# Mutations in a minibinder against a Peribacillus NAD(P)H-binding protein

A phenylalanine marked the site, an aromatic ring among aliphatic neighbours on a strand of the target, an NAD(P)H-binding protein from Peribacillus. All structures and changes in binding were computed, not measured.

Target sequence: MDKNGAIKLVDAAKKNGIERFVMLSSFGSDNPEQAQEGMRHYLEAKHDADEYLKASELTYTIVRPVTLTNEQAIGKIFADEKVDHTNKSIPRTDVAAVLAQSVIEEKTFNKTFKIFSGTLRIKEALNNI

Starting 63-residue binder: QSLPKKTIEELKKLKNKDTIIIGPDGEAVLVEDEEKFDPKKIFKAIVRFLDKDGVHIAVRKKQ

Co-folded model of the target and the binder:
Amino acid sequence: MDKNGAIKLVDAAKKNGIERFVMLSSFGSDNPEQAQEGMRHYLEAKHDADEYLKASELTYTIVRPVTLTNEQAIGKIFADEKVDHTNKSIPRTDVAAVLAQSVIEEKTFNKTFKIFSGTLRIKEALNNI
Amino acid sequence: QSLPKKTIEELKKLKNKDTIIIGPDGEAVLVEDEEKFDPKKIFKAIVRFLDKDGVHIAVRKKQ
Repeated sequence: MDKNGAIKLVDAAKKNGIERFVMLSSFGSDNPEQAQEGMRHYLEAKHDADEYLKASELTYTIVRPVTLTNEQAIGKIFADEKVDHTNKSIPRTDVAAVLAQSVIEEKTFNKTFKIFSGTLRIKEALNNI
Repeated sequence: QSLPKKTIEELKKLKNKDTIIIGPDGEAVLVEDEEKFDPKKIFKAIVRFLDKDGVHIAVRKKQ
């Protein structure tokens, strides 16, 4: 779903009484102008969707993972609002667990944060944001 | 690109359910909620969509 699709979804959610909105974004969406060649337009679209959601009055969470892999879930991550660079990756199933847990995890309400494989259990990592 | 009509209709139905998961092509999956939210119930639906970028999770107002 492109930038316009995400924005339209946020608008439709508001019209239908949604209060809580968890969105999967990307690690580099905070600085798309610093993207590697070929990634800038993709990250600009992610950035614009992120900012639209933040301005929407929904209780949002924006999760910015590094590269997803098909490896078996580890169940342990690192999560922080500010991470400049990492060579790490994260199993898809750990990202799914972060998204699912974030729905009810009050420490993630109205937060935007980056994730990659790390040393803390998911709930513990989300509570340290 | 506009949302699929089916996804818009699922959003309208959401007032009877707590959670909708929207995938990368705008496809929607409704997950029936019990009185308590259980992350395990939506986890499987989320994993299904994570082969592609663009998963969103929307949760209806608590009553």

Initially, the binder's third strand paired with the target strand carrying that ring, Phe21. Its second helix lay against target residues from Arg92 to Ile104.

## Isoleucine 57 to proline

With proline in place, predicted binding was weaker than for the starting design. Binder Ile57, in the third strand, had made a backbone hydrogen bond to target Val22 and touched Leu99. Both contacts vanished and the pose shifted, probably because proline lacks the amide hydrogen used in strand pairing.

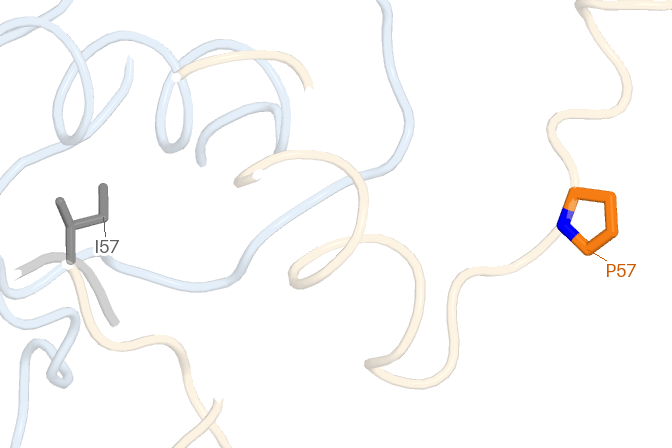
Isoleucine 57 to proline, with the old binder laid onto the new pose: old side chain gray, new orange, and no target residue (otherwise blue) near enough to draw. Each close-up shows one of several predicted models, with close polar atoms joined by dashes; the discussion ignores those that don't recur across predictions.

## Lysine 12 to tryptophan

Once this mutation was made, the modelled grip loosened. In the first helix, lysine had grazed target Asn16, whereas tryptophan covered Ala12, Ala13 and Asn16. Binder Leu3, Leu11 and Leu14 each lost a contact, suggesting that the bulky ring unseated its neighbours.

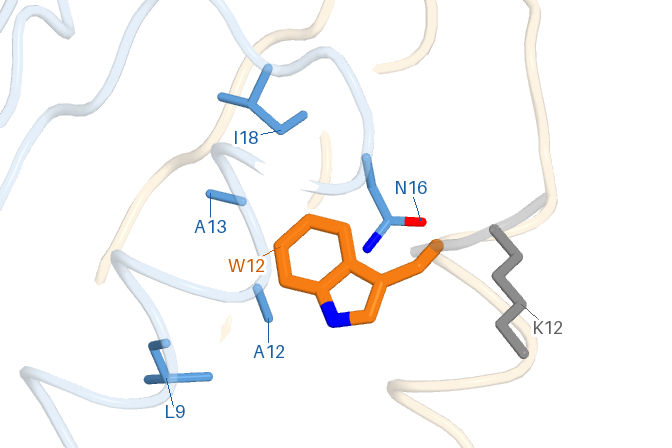
Lysine 12 to tryptophan, with target Ala12, Ala13 and Asn16.

## Alanine 58 to glutamate and arginine 60 to isoleucine

These mutations severely undermined the predicted interaction. In the third strand, alanine had rested on target Ile18 and Phe21, and arginine had hydrogen-bonded to the Asn16 backbone. The candidate could not be placed reliably. Charge on a hydrophobic patch was a plausible cause, but was not tested alone.

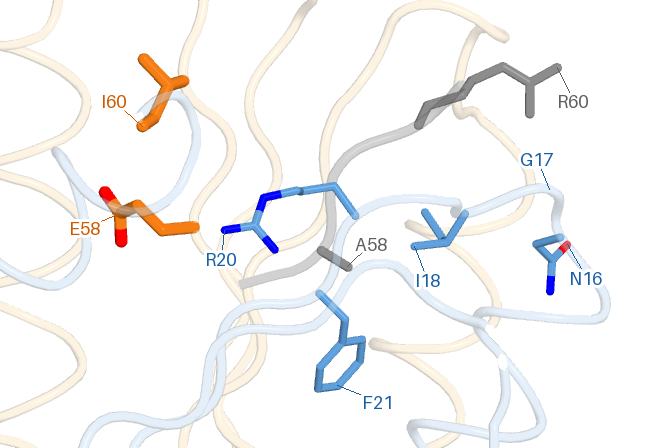
Alanine 58 to glutamate and arginine 60 to isoleucine, laid onto the earlier pose, with target Asn16, Ile18 and Phe21.

## Aspartate 53 to tyrosine and histidine 56 to isoleucine

Computed binding was essentially unaltered, and the pair was not kept. Binder loop position 53 traded a hydrogen bond with target Tyr42 for packing against Leu68. Isoleucine retained histidine's contacts with target Leu9, Phe21 and Met23 and added Met1 and Ala6. Lost hydrogen bonds may have offset the extra packing.

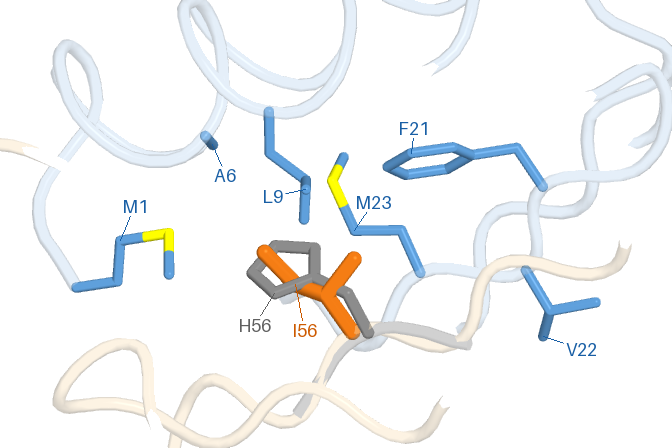
Histidine 56 to isoleucine, with target Met1, Ala6, Leu9, Phe21 and Met23.

## Serine 2 to alanine and arginine 60 to histidine

With both included, the candidate was predicted to track the starting design closely, and was set aside. Binder position 2 still only brushed target Lys8. Histidine gave up arginine's hydrogen bond to target Asn16 for glancing contacts, so that bond seemed dispensable.

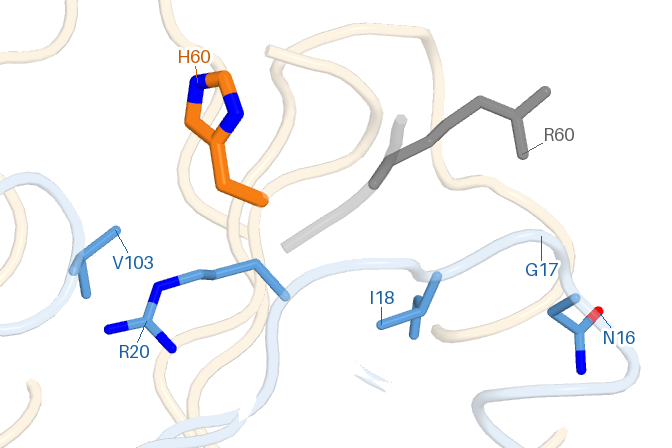
Arginine 60 to histidine, with target Asn16, Arg20 and Val103.

## Alanine 58 to valine

With valine in place, predicted binding was stronger, making this the best design so far. Like alanine, it sat against target Ile18 and Phe21. Valine suits strands and may have filled the patch better, although the contacts, some lost elsewhere, did not explain the gain.

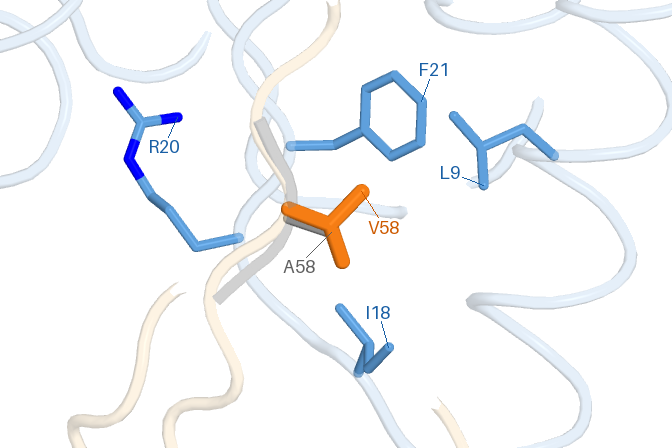
Alanine 58 to valine, with target Ile18 and Phe21.

## Proline 39 to aspartate and isoleucine 46 to alanine

Once these were made, the modelled grip was far looser than for the Val58 design. In the second helix, aspartate only skimmed target Ala100, where proline had packed. Alanine kept target Ala96 but lost isoleucine's reach to Leu99 and Ala100. Either loss of nonpolar packing could have been responsible.

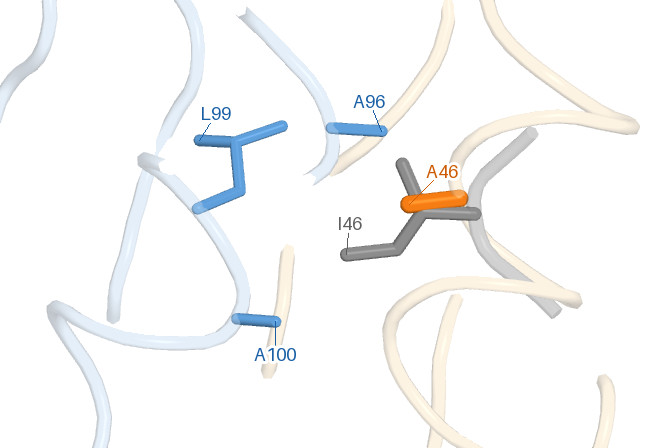
Isoleucine 46 to alanine, with target Ala96, Leu99 and Ala100.

## Isoleucine 22 to leucine

This mutation undermined the predicted interaction. Both side chains met target Leu9 from the binder's first strand, so the contacts offered no clear explanation. Leucine's lower preference for strands may have mattered.

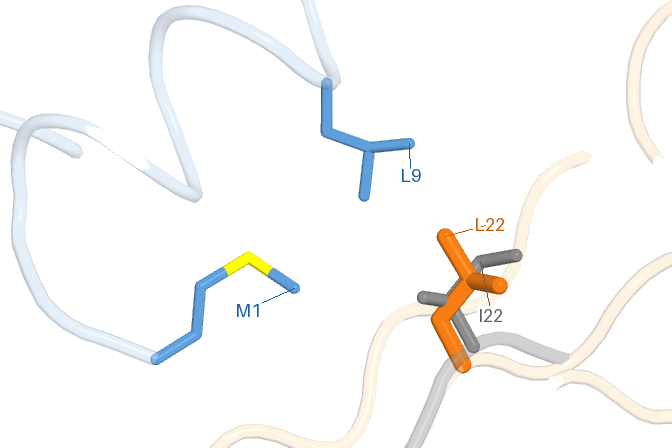
Isoleucine 22 to leucine, with target Met1 and Leu9.

## Aspartate 53 to histidine and isoleucine 57 to methionine

Computed binding was far weaker for this pair. Histidine lost the bond to target Tyr42. Methionine met target Leu9, Phe21 and Met23 instead of Val22, Leu99 and Val103, and the backbone bond to Val22 disappeared. Disturbed strand pairing seemed the likelier cause, since losing the Tyr42 bond had been tolerated before.

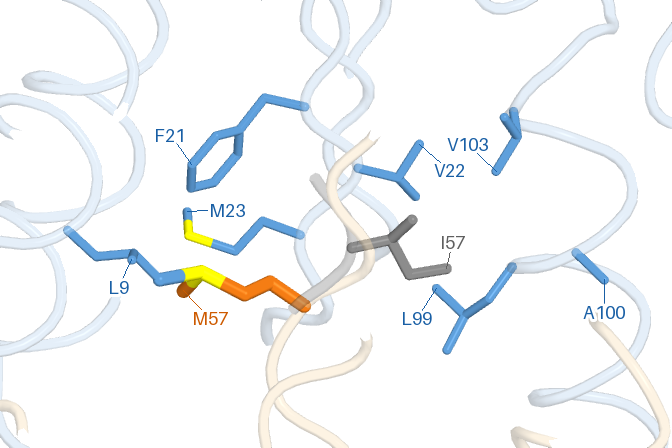
Isoleucine 57 to methionine, with target Phe21, Val22, Met23 and Leu99.

## Isoleucine 42 to lysine and leucine 50 to tryptophan

With both included, the candidate was predicted to fall far short of the best design so far. These second-helix positions had covered target Ala100, Arg92 and Ala96, and no dependable pose emerged afterwards. Buried charge, excess bulk or both may have dislodged the helix.

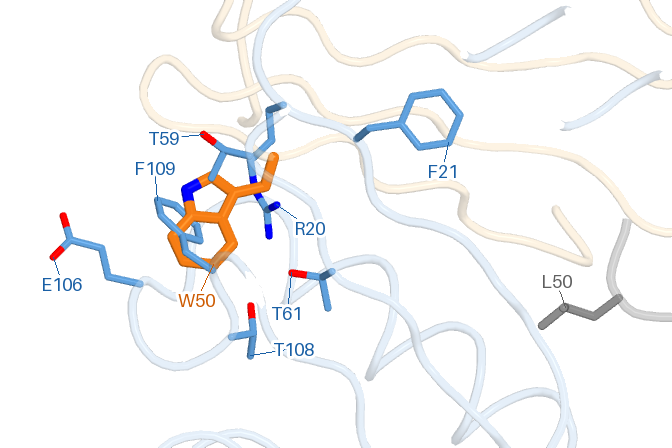
Leucine 50 to tryptophan, laid onto the earlier pose, with target Arg20, Phe21 and Phe109.

## Leucine 50 to isoleucine and aspartate 53 to asparagine

With these in place, predicted binding was about the same, and neither was kept. Isoleucine preserved leucine's backbone hydrogen bond to target Arg92 and its packing against Arg92 and Ala96, adding Val95. Asparagine let go of target Tyr42. A similarly sized aliphatic residue apparently sufficed at binder position 50.

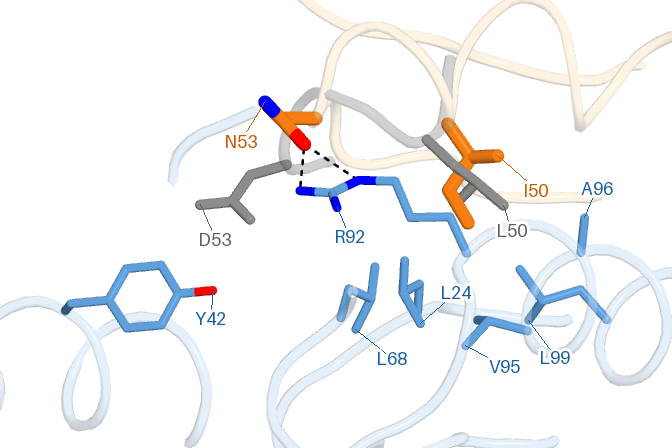
Leucine 50 to isoleucine and aspartate 53 to asparagine, with target Tyr42, Arg92, Val95 and Ala96.

## Leucine 14 to phenylalanine and leucine 50 to phenylalanine

Once both were made, the modelled grip loosened greatly. Binder position 14, in the first helix, lost target Ile18. Position 50 gained target Leu24 and Val95 but lost Ala96 and the hydrogen bond to Arg92. Either ring may have fitted poorly in a leucine's space.

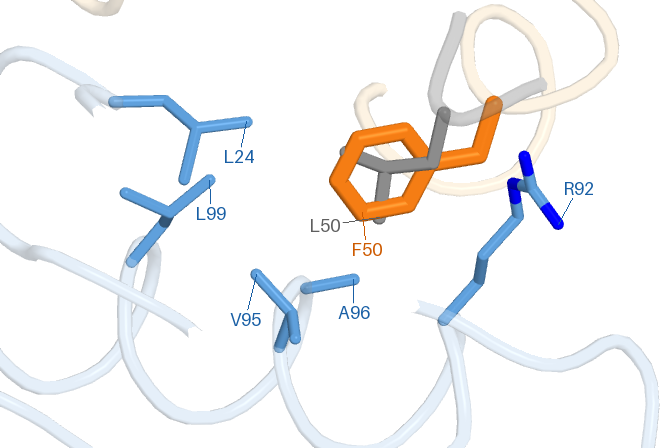
Leucine 50 to phenylalanine, with target Leu24, Arg92, Val95 and Ala96.

## Leucine 50 to glutamate

This mutation alone severely undermined the predicted interaction, leaving no trustworthy pose. Although target Arg92 offered an opposite charge, glutamate probably could not replace leucine's nonpolar packing against that residue and Ala96.

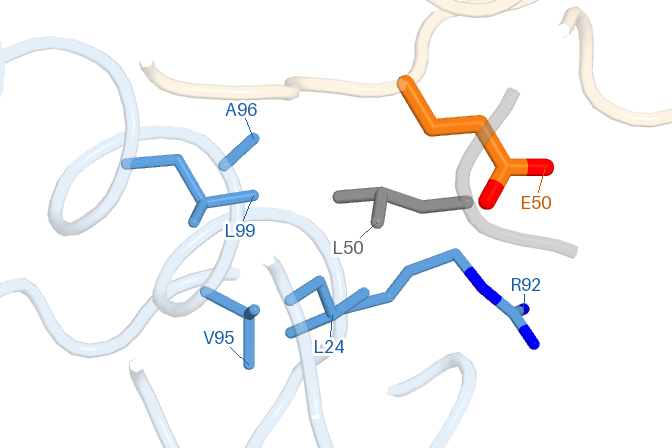
Leucine 50 to glutamate, laid onto the earlier pose, with target Arg92, Val95 and Ala96.

## Proline 24 to isoleucine and leucine 50 to tryptophan

Computed binding was weaker, and the pose moved. Binder position 24, in the first strand, exchanged a backbone bond with target Met1 for packing against target Leu24. Tryptophan touched target Arg92, Val95 and Ala96 without leucine's backbone hydrogen bond. Either lost bond might have contributed.

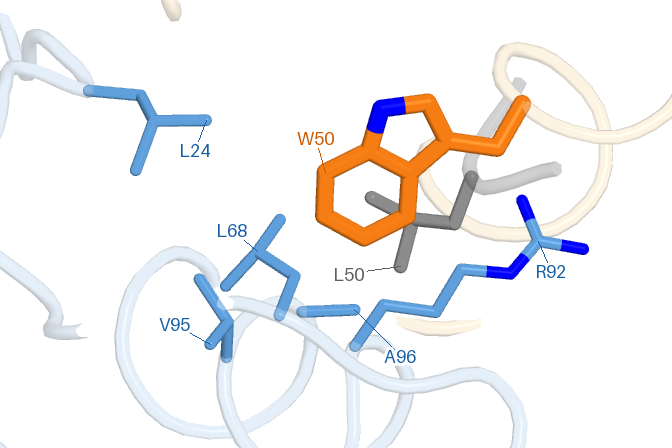
Leucine 50 to tryptophan, the old binder laid onto the new pose, with target Arg92, Val95 and Ala96.

## Valine 47 to leucine and valine 55 to isoleucine

With both included, predicted binding stayed close to that of the best design so far, which was retained. Leucine, in the second helix, firmed up a marginal contact with target Thr93. Binder position 55 kept its backbone bond to target Leu24, which apparently tolerated a slightly larger side chain.

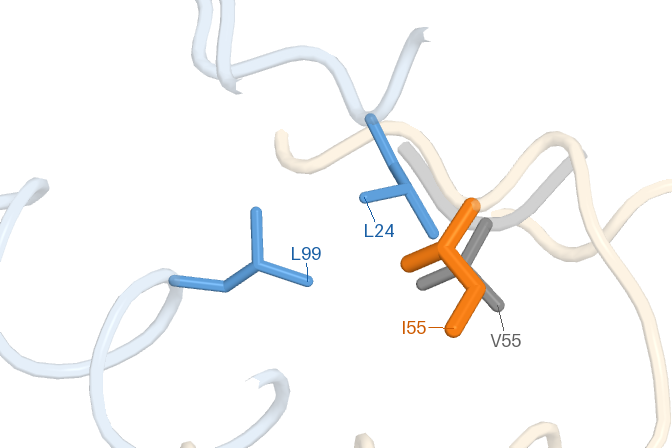
Valine 55 to isoleucine, with target Leu24 and Leu99.

## Lysine 6 to glutamate and aspartate 53 to glycine

With these in place, predicted binding was stronger, and both joined Val58 in the best design so far. Binder position 6, in the first helix, had no lasting contact before or after, and glycine lost target Tyr42. Binder Asp51 gained a salt bridge to target Arg92 as binder Leu50 lost its hydrogen bond there. A more flexible loop may have allowed this, but neither mutation was tested alone.

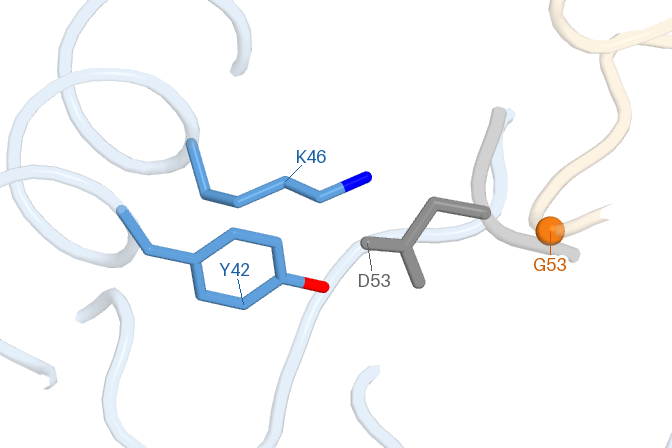
Aspartate 53 to glycine, with target Tyr42 and Lys46.

## Valine 31 to phenylalanine and valine 58 to alanine

These mutations greatly reinforced the predicted interaction and were kept. Binder position 31, in the second strand, had no persistent target contact in either form, while the restored alanine still met target Ile18 and Phe21. The pose shifted: binder Glu6 formed a salt bridge with target Arg121, and binder Thr7 touched target Ala100 and hydrogen-bonded to Gln101. Repacking within the binder may have moved its first helix, though neither mutation could be credited separately.

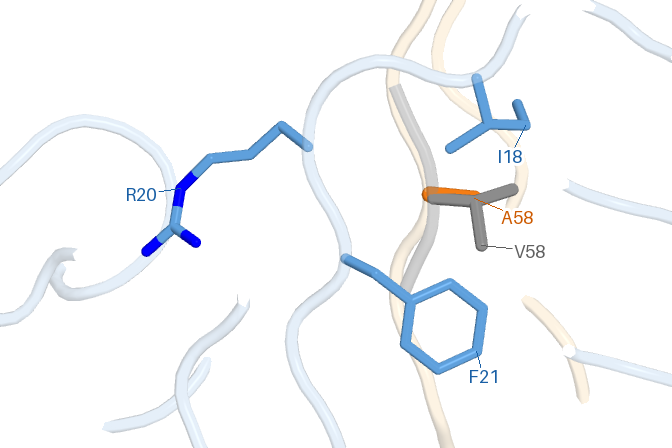
Valine 58 to alanine, with target Ile18, Arg20 and Phe21.

## The resulting design

That candidate was the best overall, with far stronger predicted binding than the start and a confidently modelled interface. It carried lysine 6 to glutamate, valine 31 to phenylalanine and aspartate 53 to glycine.

Final sequence: QSLPKETIEELKKLKNKDTIIIGPDGEAVLFEDEEKFDPKKIFKAIVRFLDKGGVHIAVRKKQ

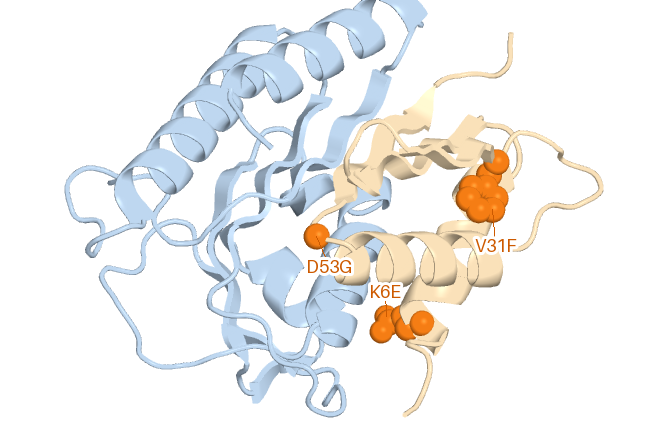
The final complex, target pale blue and binder pale orange, with side chains that differ from the start as orange spheres.

## What this target wanted

The predictions favored a binder strand paired with target Glu19 to Leu24. Binder Ile57 held the backbone bond to target Val22 while covering Leu99 and Val103. Position 58 suited a small nonpolar side chain against target Ile18 and Phe21, with alanine and valine each appearing in an improved design.

They also favored a hydrophobic helix face, binder Phe43, Ile46 and Leu50, over target Arg92 to Ala100, with leucine or isoleucine at position 50. In the final pose, binder Glu6, Thr7 and Glu10 added polar contacts to target Arg121, Gln101 and Lys123. A bond to target Tyr42 was unnecessary.

On their own, proline at binder position 57, glutamate at 50, tryptophan at 12 and leucine at 22 were disfavored. Paired mutations argued less conclusively against aromatic rings at 50, methionine at 57, alanine at 46 and charges at 39, 42 or 58.